# Nanobody variants against a DUF5655 domain-containing protein

Target, a bacterial DUF5655 domain-containing protein: MIEDYLDGEIQELVVCHIISSFEVVKRECGEDDGYLRIKCMVSNGDILEFAEYIRIIKNMVHLETYSFHWQVATGKLLRRWDNVKHHKNVATYPYHLHLSDDEVIDSEPMNLKKVLAEIGKVLQIQKSEEKR

Starting nanobody, numbered sequentially along the chain: EVQLVESGGGLVQAGGSLRLSCAASGFTVSSYIMDWYRQAPGKQRVVVASILPRGSTNYSNSVKGRFTISRDNAKNTVYLQMNSLKPEDTAVYYCAADDIFAIGTDNYYYWGQGTQVTVSS

A model of the two together, with the target as the first chain:
Amino acid sequence: MIEDYLDGEIQELVVCHIISSFEVVKRECGEDDGYLRIKCMVSNGDILEFAEYIRIIKNMVHLETYSFHWQVATGKLLRRWDNVKHHKNVATYPYHLHLSDDEVIDSEPMNLKKVLAEIGKVLQIQKSEEKR
Amino acid sequence: EVQLVESGGGLVQAGGSLRLSCAASGFTVSSYIMDWYRQAPGKQRVVVASILPRGSTNYSNSVKGRFTISRDNAKNTVYLQMNSLKPEDTAVYYCAADDIFAIGTDNYYYWGQGTQVTVSS
Repeated sequence: MIEDYLDGEIQELVVCHIISSFEVVKRECGEDDGYLRIKCMVSNGDILEFAEYIRIIKNMVHLETYSFHWQVATGKLLRRWDNVKHHKNVATYPYHLHLSDDEVIDSEPMNLKKVLAEIGKVLQIQKSEEKR
Repeated sequence: EVQLVESGGGLVQAGGSLRLSCAASGFTVSSYIMDWYRQAPGKQRVVVASILPRGSTNYSNSVKGRFTISRDNAKNTVYLQMNSLKPEDTAVYYCAADDIFAIGTDNYYYWGQGTQVTVSS
């Protein structure tokens, strides 16, 4: 269950047109939890690095904690989706989209497929604007 | 400041046992993946045991069945119980912490200074 989930995510990267290459930095499969960290090269030269901690809850795989970090090759943040849990005094829902080091807004819950789709949309718009 | 301090290494005869400790400060060990690595003379540093935040454990084939990783959350300490030691277990053993939230240019790993384990014939 855990192993199949992590292998499925690696397969998503293998078949994804906007990912030109990737490195599995760490892959840990436990009986009831797992961890995956991957650094990807995006087709336009950007970098997507992500880390995920997953659990089995009620015989279902749950993406408990994640960070998906999209940046230009020189290191400037473009977007980061995470659900890093804050202390109880945080007023916002736990899912965040970082638009810069200082700008954070609410996000829907994310996963690898959704993040890849969002990046793909941005790249598609850029290509359309360049051809105009 | 994140710090990891290993202890418990030493000289032991083959077949013996040692227990390594890794005292952590600056973070909570149950929020990280905690690893034990070892580096034998002239070889690369390699992972031998890991404990995930919910307590799942993984071992390299060379130590499975002989070594046990554990932690004490109240003491913020990780342990490696090493039984049935062999001369090929001789290495410097390092505790490491993997910060799931460190992305980009941030440091992903924090390392201890290492503790020497020497297993004689």

All structures and outcomes described here were predicted by a structural model, and none was verified by measurement.

## CDR2 and the acidic stretch from target Glu28 to Asp33

The variant with L52H and R54W, both in CDR2, was predicted to bind worse than the starting design, the first incumbent. Binder Leu52 had rested against target Glu28 and Asp33, while binder Arg54 touched target Asp33 and Arg55 and hydrogen-bonded to Asp33 through its backbone. The variant could not be placed reliably, so its own contacts were unknown.

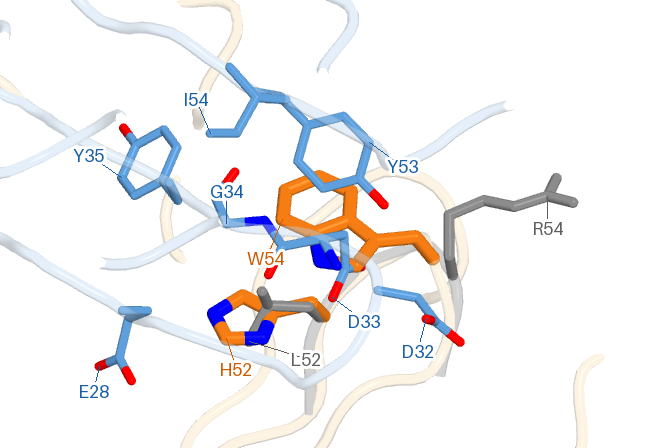
L52H and R54W laid onto the incumbent's pose near target Glu28, Asp33 and Tyr53, with old side chains gray, new ones orange and target residues blue. Here and below, any dashes link polar atoms that lie close in one sampled model; only those that persist from model to model count as bonds in the text.

Under R54E and the CDR3 edit F101D, the modelled interface became weaker. Binder Arg54 had sat near the like charge of target Arg55, but also against target Asp33, which a glutamate might repel. Binder Phe101 had covered target Thr65 and Val84, a surface probably ill suited to a carboxylate. No dependable pose emerged to distinguish these explanations.

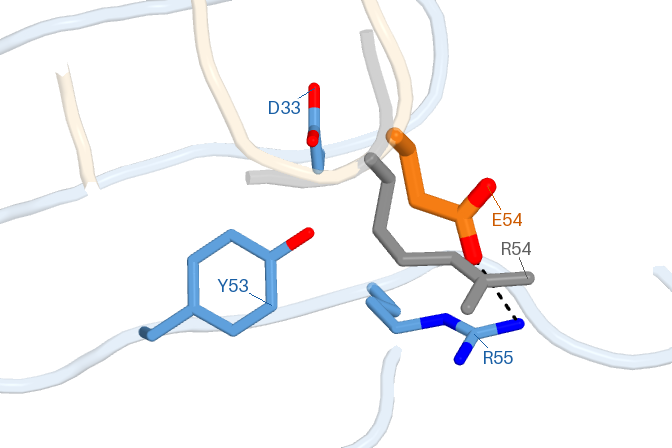
R54E beside target Asp33, Tyr53 and Arg55.

Predicted binding after L52R and P53V deteriorated sharply. Arginine offered a positive charge to target Glu28 and Asp33, while valine replaced the proline lying against target Tyr53. The binding geometry became uncertain. Losing the proline may have loosened CDR2, although either edit could have been responsible.

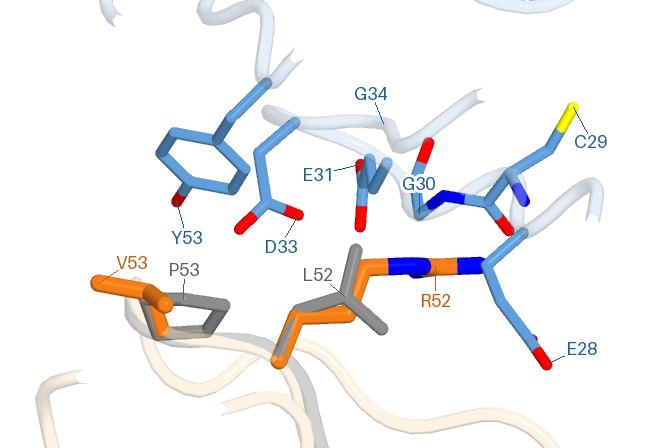
L52R and P53V laid onto the incumbent's pose near target Glu28, Asp33 and Tyr53.

The L52Y and N58F variant was predicted to bind worse. Binder Asn58 had hydrogen-bonded to target Glu28 and the backbone of target Cys29, which a phenyl ring cannot do. Two aromatic rings may also have crowded this polar edge, but the pose was too uncertain to show it.

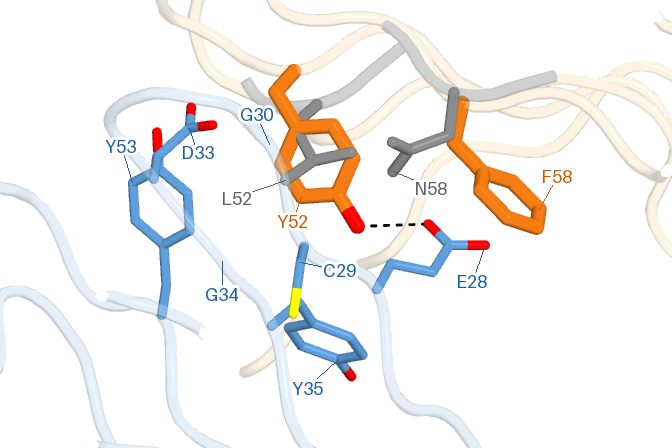
L52Y and N58F near target Glu28, Cys29 and Asp33.

With L52K and R54T, the computed interface weakened. Both original side chains had touched target Asp33, and the edits in effect moved a positive charge from binder position 54 to 52. No reliable arrangement resulted, suggesting that charge complementarity alone was not enough here.

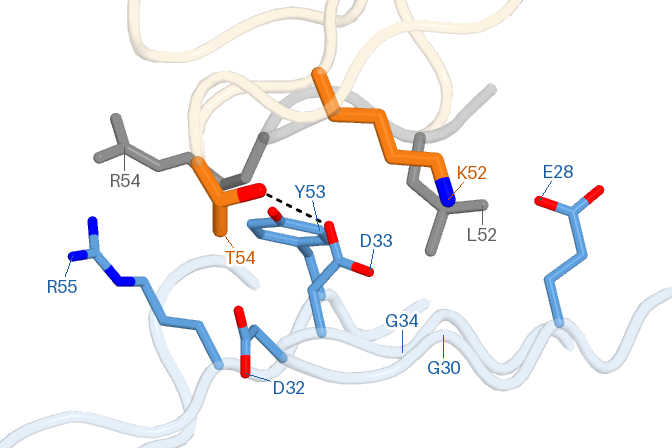
L52K and R54T near target Glu28, Asp33 and Arg55.

Expected binding after L52K and the CDR3 edit G104N deteriorated greatly. Binder Gly104 had only grazed target Glu49, His69 and Gln71, and may have left little room for a side chain. This complex was also poorly defined, so the cause stayed open. The starting design remained the incumbent.

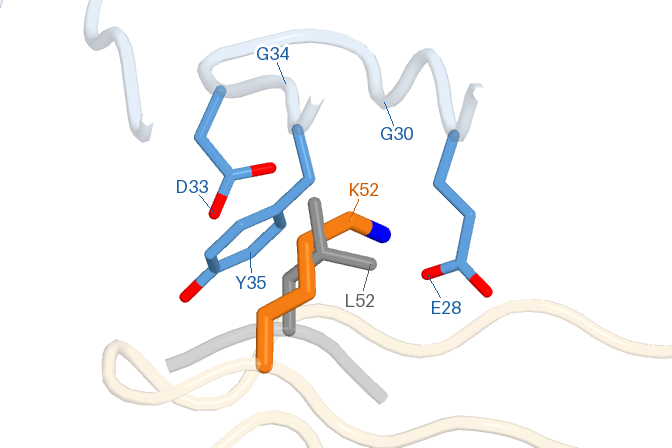
L52K beside target Glu28, Gly30 and Asp33.

## CDR3 over target Tyr35 and Arg37

The I100M and Y108D variant was predicted to bind better and became the incumbent. Binder Ile100 had touched target Tyr35, Tyr53 and Thr65. Methionine kept the Tyr35 contact and added a backbone hydrogen bond to it, while neighbouring binder Phe101 gained target Tyr35, Ala51 and Glu52. Binder Asp108 gave up the tyrosine's contact with target Arg37, and binder Asp99 lost its backbone bond to that residue. The unbranched methionine may have let the loop settle against the strands, though neither edit was tested alone.

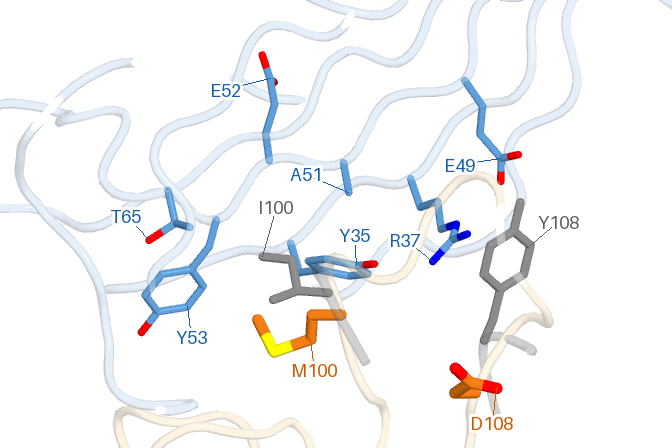
I100M and Y108D near target Tyr35, Arg37, Tyr53 and Thr65.

Under M100P and A102I, the predicted interface became much weaker. Binder Met100 and Ala102 had made backbone hydrogen bonds to target Tyr35 and Arg37, respectively. Proline lacks an amide hydrogen and isoleucine adds bulk close to the main chain, so either could have disturbed this pairing. No trustworthy pose was available to confirm that.

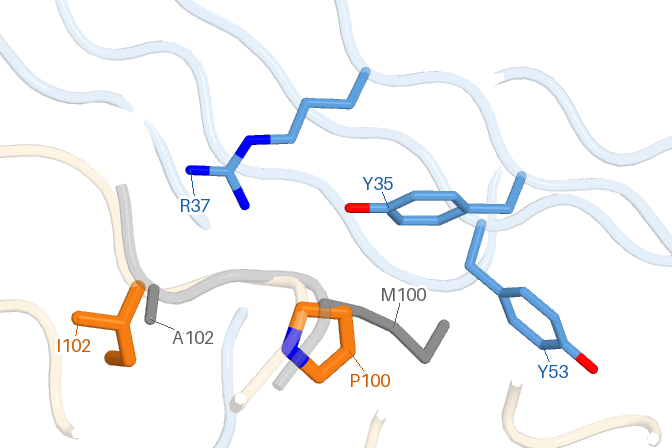
M100P and A102I beside target Tyr35, Arg37 and Tyr53.

## The edges at target Gly30 and His69

Modelled binding after S56R in CDR2 and G104I in CDR3 deteriorated severely. Binder Ser56 had touched target Gly30 and hydrogen-bonded to the backbone of target Glu31, and arginine kept only the Gly30 contact. Binder Ile104 reached target His69, but binder Ala102 lost its backbone bond to target Arg37. Bulk at these two small positions may have displaced the loops.

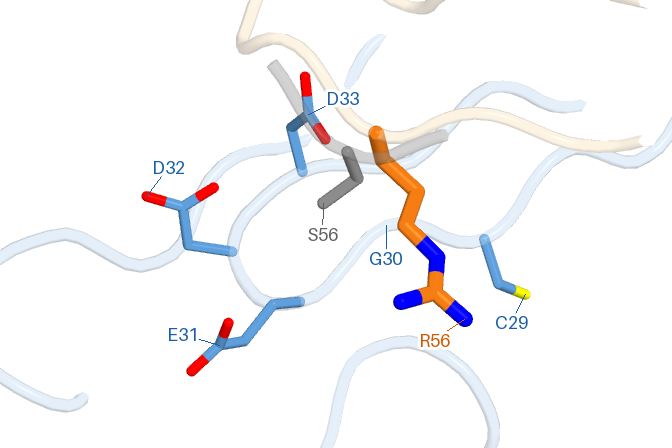
S56R beside target Gly30, Glu31 and Asp33.

The L52S and S56L variant was expected to bind far worse. The swap shortened the side chain lying on target Glu28 and Asp33 and removed the hydroxyl beside target Glu31. The variant had no well-defined placement, but the nonpolar and polar roles of these CDR2 positions did not appear interchangeable.

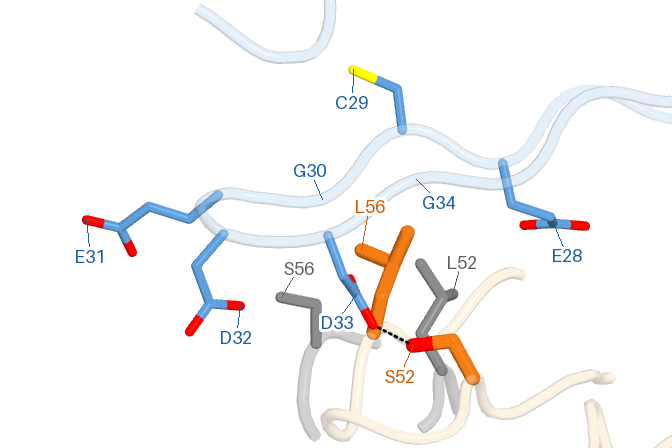
L52S and S56L near target Glu28, Glu31 and Asp33.

## The strands around target Arg37 and Glu49

Under I103L and D108Y, the computed interface became stronger, and this variant became the incumbent. Binder Leu103 kept the isoleucine's contacts with target Glu49, Phe50, Ser67 and His69, and exchanged target Ala51 for Arg37. The restored binder Tyr108 lay against target Val25 and Arg37, where aspartate had made no lasting contact. Hydrogen bonds also formed from binder Ser56 to target Asp33 and from the binder Gly104 backbone to target Glu49. Fuller packing around Arg37 plausibly helped, with credit belonging to the pair.

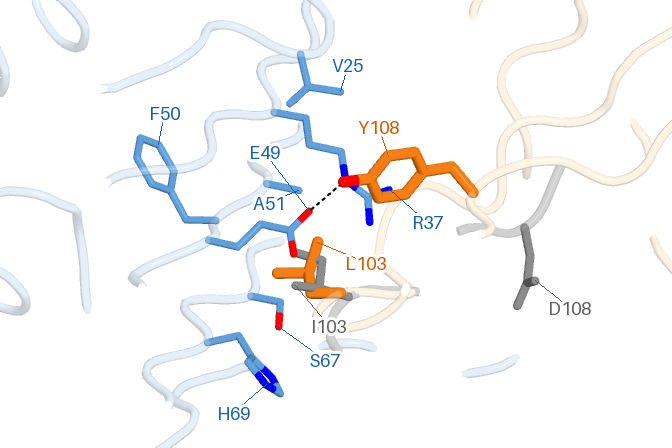
I103L and D108Y near target Val25, Arg37, Glu49 and His69.

Predicted binding after I33F in CDR1 and Y108E deteriorated sharply. Binder Phe33 kept the isoleucine's contacts with target Lys26 and Tyr35 and also reached target Glu28, which binder Leu52 no longer touched. Binder Glu108 held neither target Val25 nor Arg37, despite the arginine's opposite charge. The larger ring may have crowded its neighbours while CDR3 lost support.

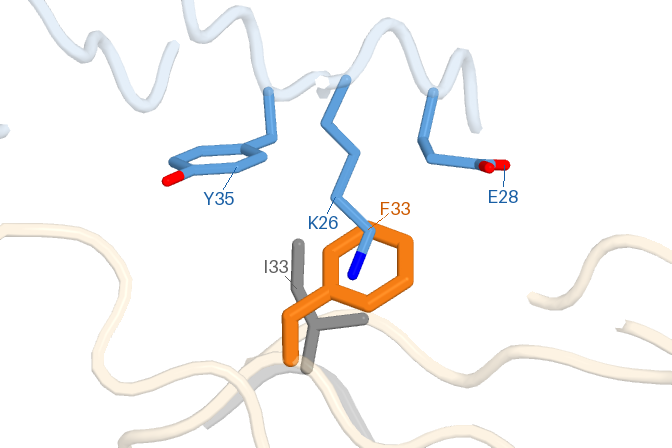
I33F beside target Lys26, Glu28 and Tyr35.

The L103F and Y108F variant was predicted to bind worse. Binder Phe103 retained the leucine's partners and added target Ala51, but the backbone bond from binder Gly104 to target Glu49 disappeared. Binder Phe108 lost target Val25 and only brushed Arg37. Either the extra bulk or the missing hydroxyl could have shifted the loop.

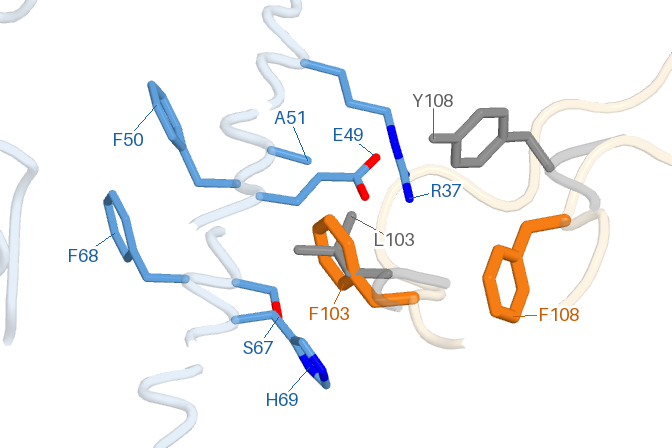
L103F and Y108F near target Arg37, Glu49, Ala51 and His69.

With L52H and Y108R, the modelled interface became far weaker. Binder His52 hydrogen-bonded to target Glu28 and Asp33, where leucine had only packed. Binder Arg108 still touched target Arg37, but lost target Val25 and brought positive charge near target Lys26 and Arg37. Binder Ile33 and Asp98 both stopped packing against that lysine. Repulsion was a plausible cause, although histidine had also appeared in an earlier losing variant.

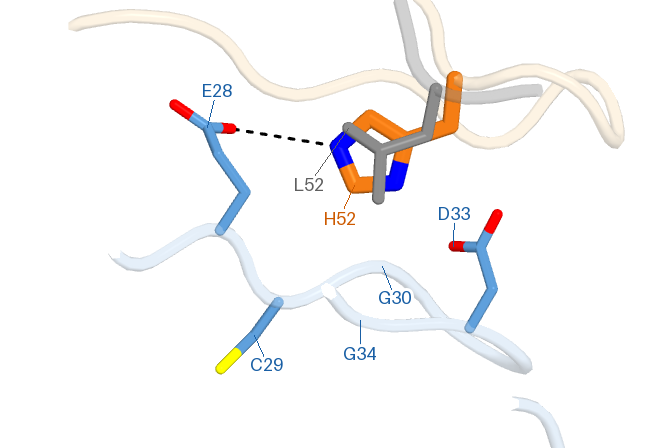
L52H beside target Glu28, Asp33 and Gly34.

Computed binding after A102Y and L103D deteriorated. Binder Tyr102 traded the alanine's backbone bond to target Arg37 for contacts with target Glu49, Ser67 and His69. Binder Asp103 left the leucine's broad patch and made a backbone bond to target Arg80, while binder Met100 lost its bond to target Tyr35. The loop tip appeared to have slipped out of register, perhaps to avoid placing an acid against target Glu49.

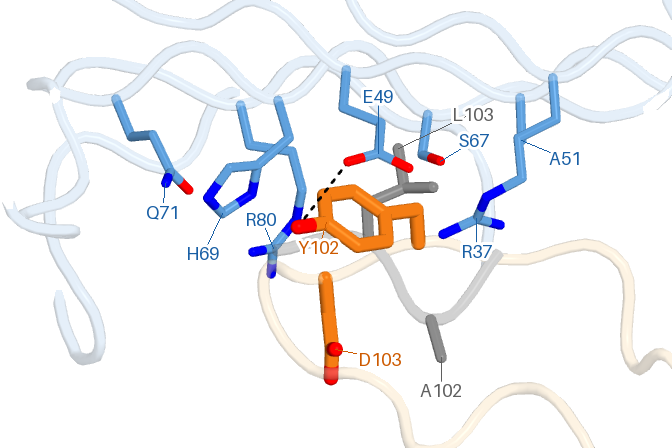
A102Y and L103D near target Arg37, Glu49, His69 and Arg80.

## The surface around target Lys26, Tyr35 and Tyr53

The variant with S50H in CDR2 and M100V was predicted to bind far worse. Binder Ser50 had scarcely reached target Glu28. Histidine hydrogen-bonded to it, but binder Asn58 lost its own bond there, and binder Ser56 lost its bond to target Asp33. Binder Val100 still touched target Tyr35, though its backbone bond moved to target Arg37. The new interactions seemed to come at the expense of existing ones.

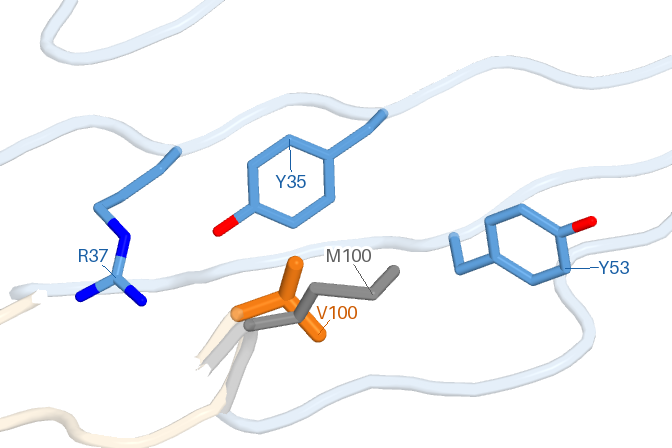
M100V beside target Tyr35, Arg37 and Tyr53.

Under P53H and M100F, the predicted interface became much weaker. Binder His53 touched target Tyr53 as proline had. Binder Phe100 lost the methionine's contact with that tyrosine but made backbone bonds to both target Tyr35 and Arg37. Elsewhere, binder Ile33 and Asp98 lost packing against target Lys26, and binder Arg54 lost its backbone bond to target Asp33. These mixed changes did not clearly explain so large a decline.

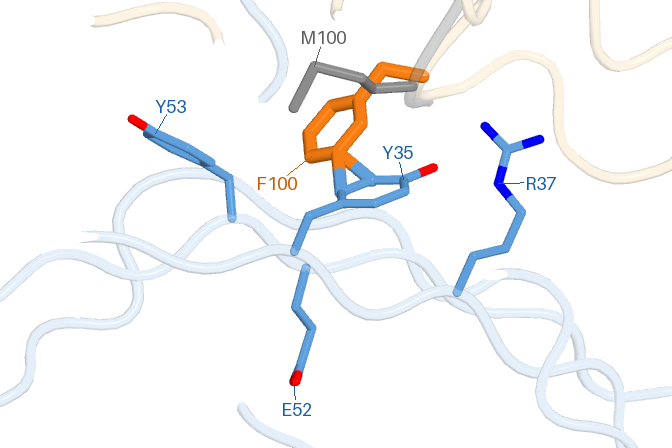
M100F beside target Tyr35, Arg37 and Tyr53.

Predicted binding after Y32F in CDR1 and D98F in CDR3 improved, and both edits were kept. Binder position 32 had no stable target contact before or after. Binder Asp98 had formed a salt bridge with target Lys26, whereas phenylalanine spread across target Val25, Lys26, Tyr35 and Arg37. Binder Asp35 still paired with the lysine, and binder Asn58 regained its bond to the target Cys29 backbone. The ring probably suited a patch built partly from the aliphatic stems of charged residues, although its effect was not separated from that of Y32F.

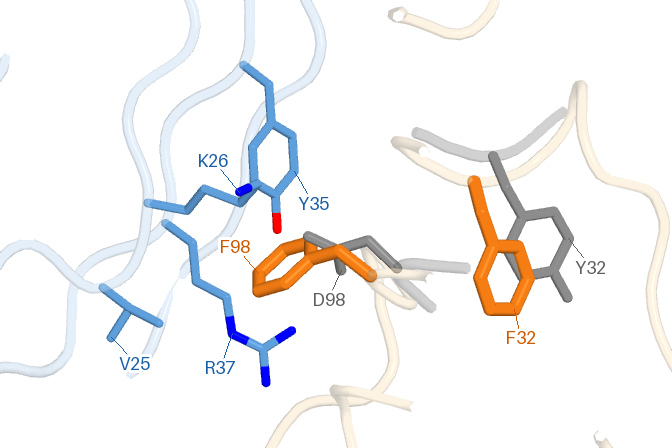
Y32F and D98F with target Val25, Lys26, Tyr35 and Arg37.

## The whole interface

The last incumbent was the best design overall and was predicted to bind far better than the start, with a confidently modelled interface. It carried Y32F, D98F, I100M and I103L, with binder position 108 back at tyrosine.

Its sequence: EVQLVESGGGLVQAGGSLRLSCAASGFTVSSFIMDWYRQAPGKQRVVVASILPRGSTNYSNSVKGRFTISRDNAKNTVYLQMNSLKPEDTAVYYCAAFDMFALGTDNYYYWGQGTQVTVSS

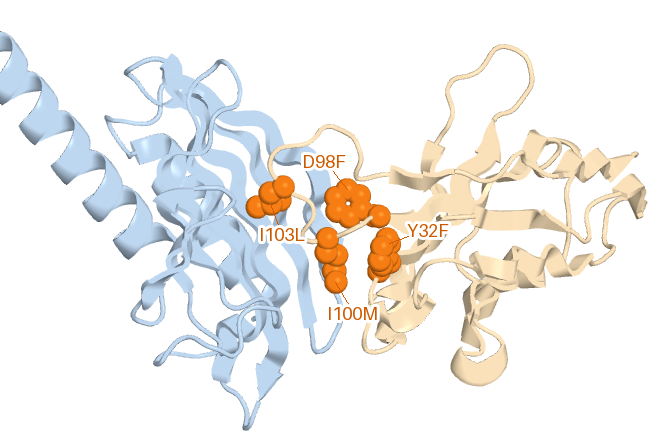
The final complex, with the target pale blue, the binder pale orange and side chains that differ from the start shown as orange spheres.

The predictions favored a hydrophobic CDR3 laid across the target's strands. That meant an aromatic ring at binder position 98 over target Val25, Lys26, Tyr35 and Arg37, a flexible methionine at 100 on target Tyr35, and phenylalanine at 101 near target Tyr53, Thr65 and Val84. Leucine at binder position 103 and tyrosine at 108 completed the packing around target Arg37. Backbone hydrogen bonds from binder positions 99, 100, 102 and 104 tied the loop to target Tyr35, Arg37 and Glu49.

Outside CDR3, the predictions favored keeping the original contacts: binder Ile33 and Asp35 at target Lys26, nonpolar binder Leu52 and Pro53 for packing, and small, polar binder Ser56 and Asn58 for hydrogen bonds to the acidic stretch. Every variant that replaced binder Leu52 or Arg54 ranked lower.

The predictions disfavored variants with added bulk at binder positions 33, 50, 56, 102 or 104, acids at 101 or 103, arginine at 108, or proline, valine or phenylalanine at 100. Because edits always came in pairs, each of these preferences remained an inference. Overall, the modelled target rewarded close packing with intact backbone pairing more than added opposite charges.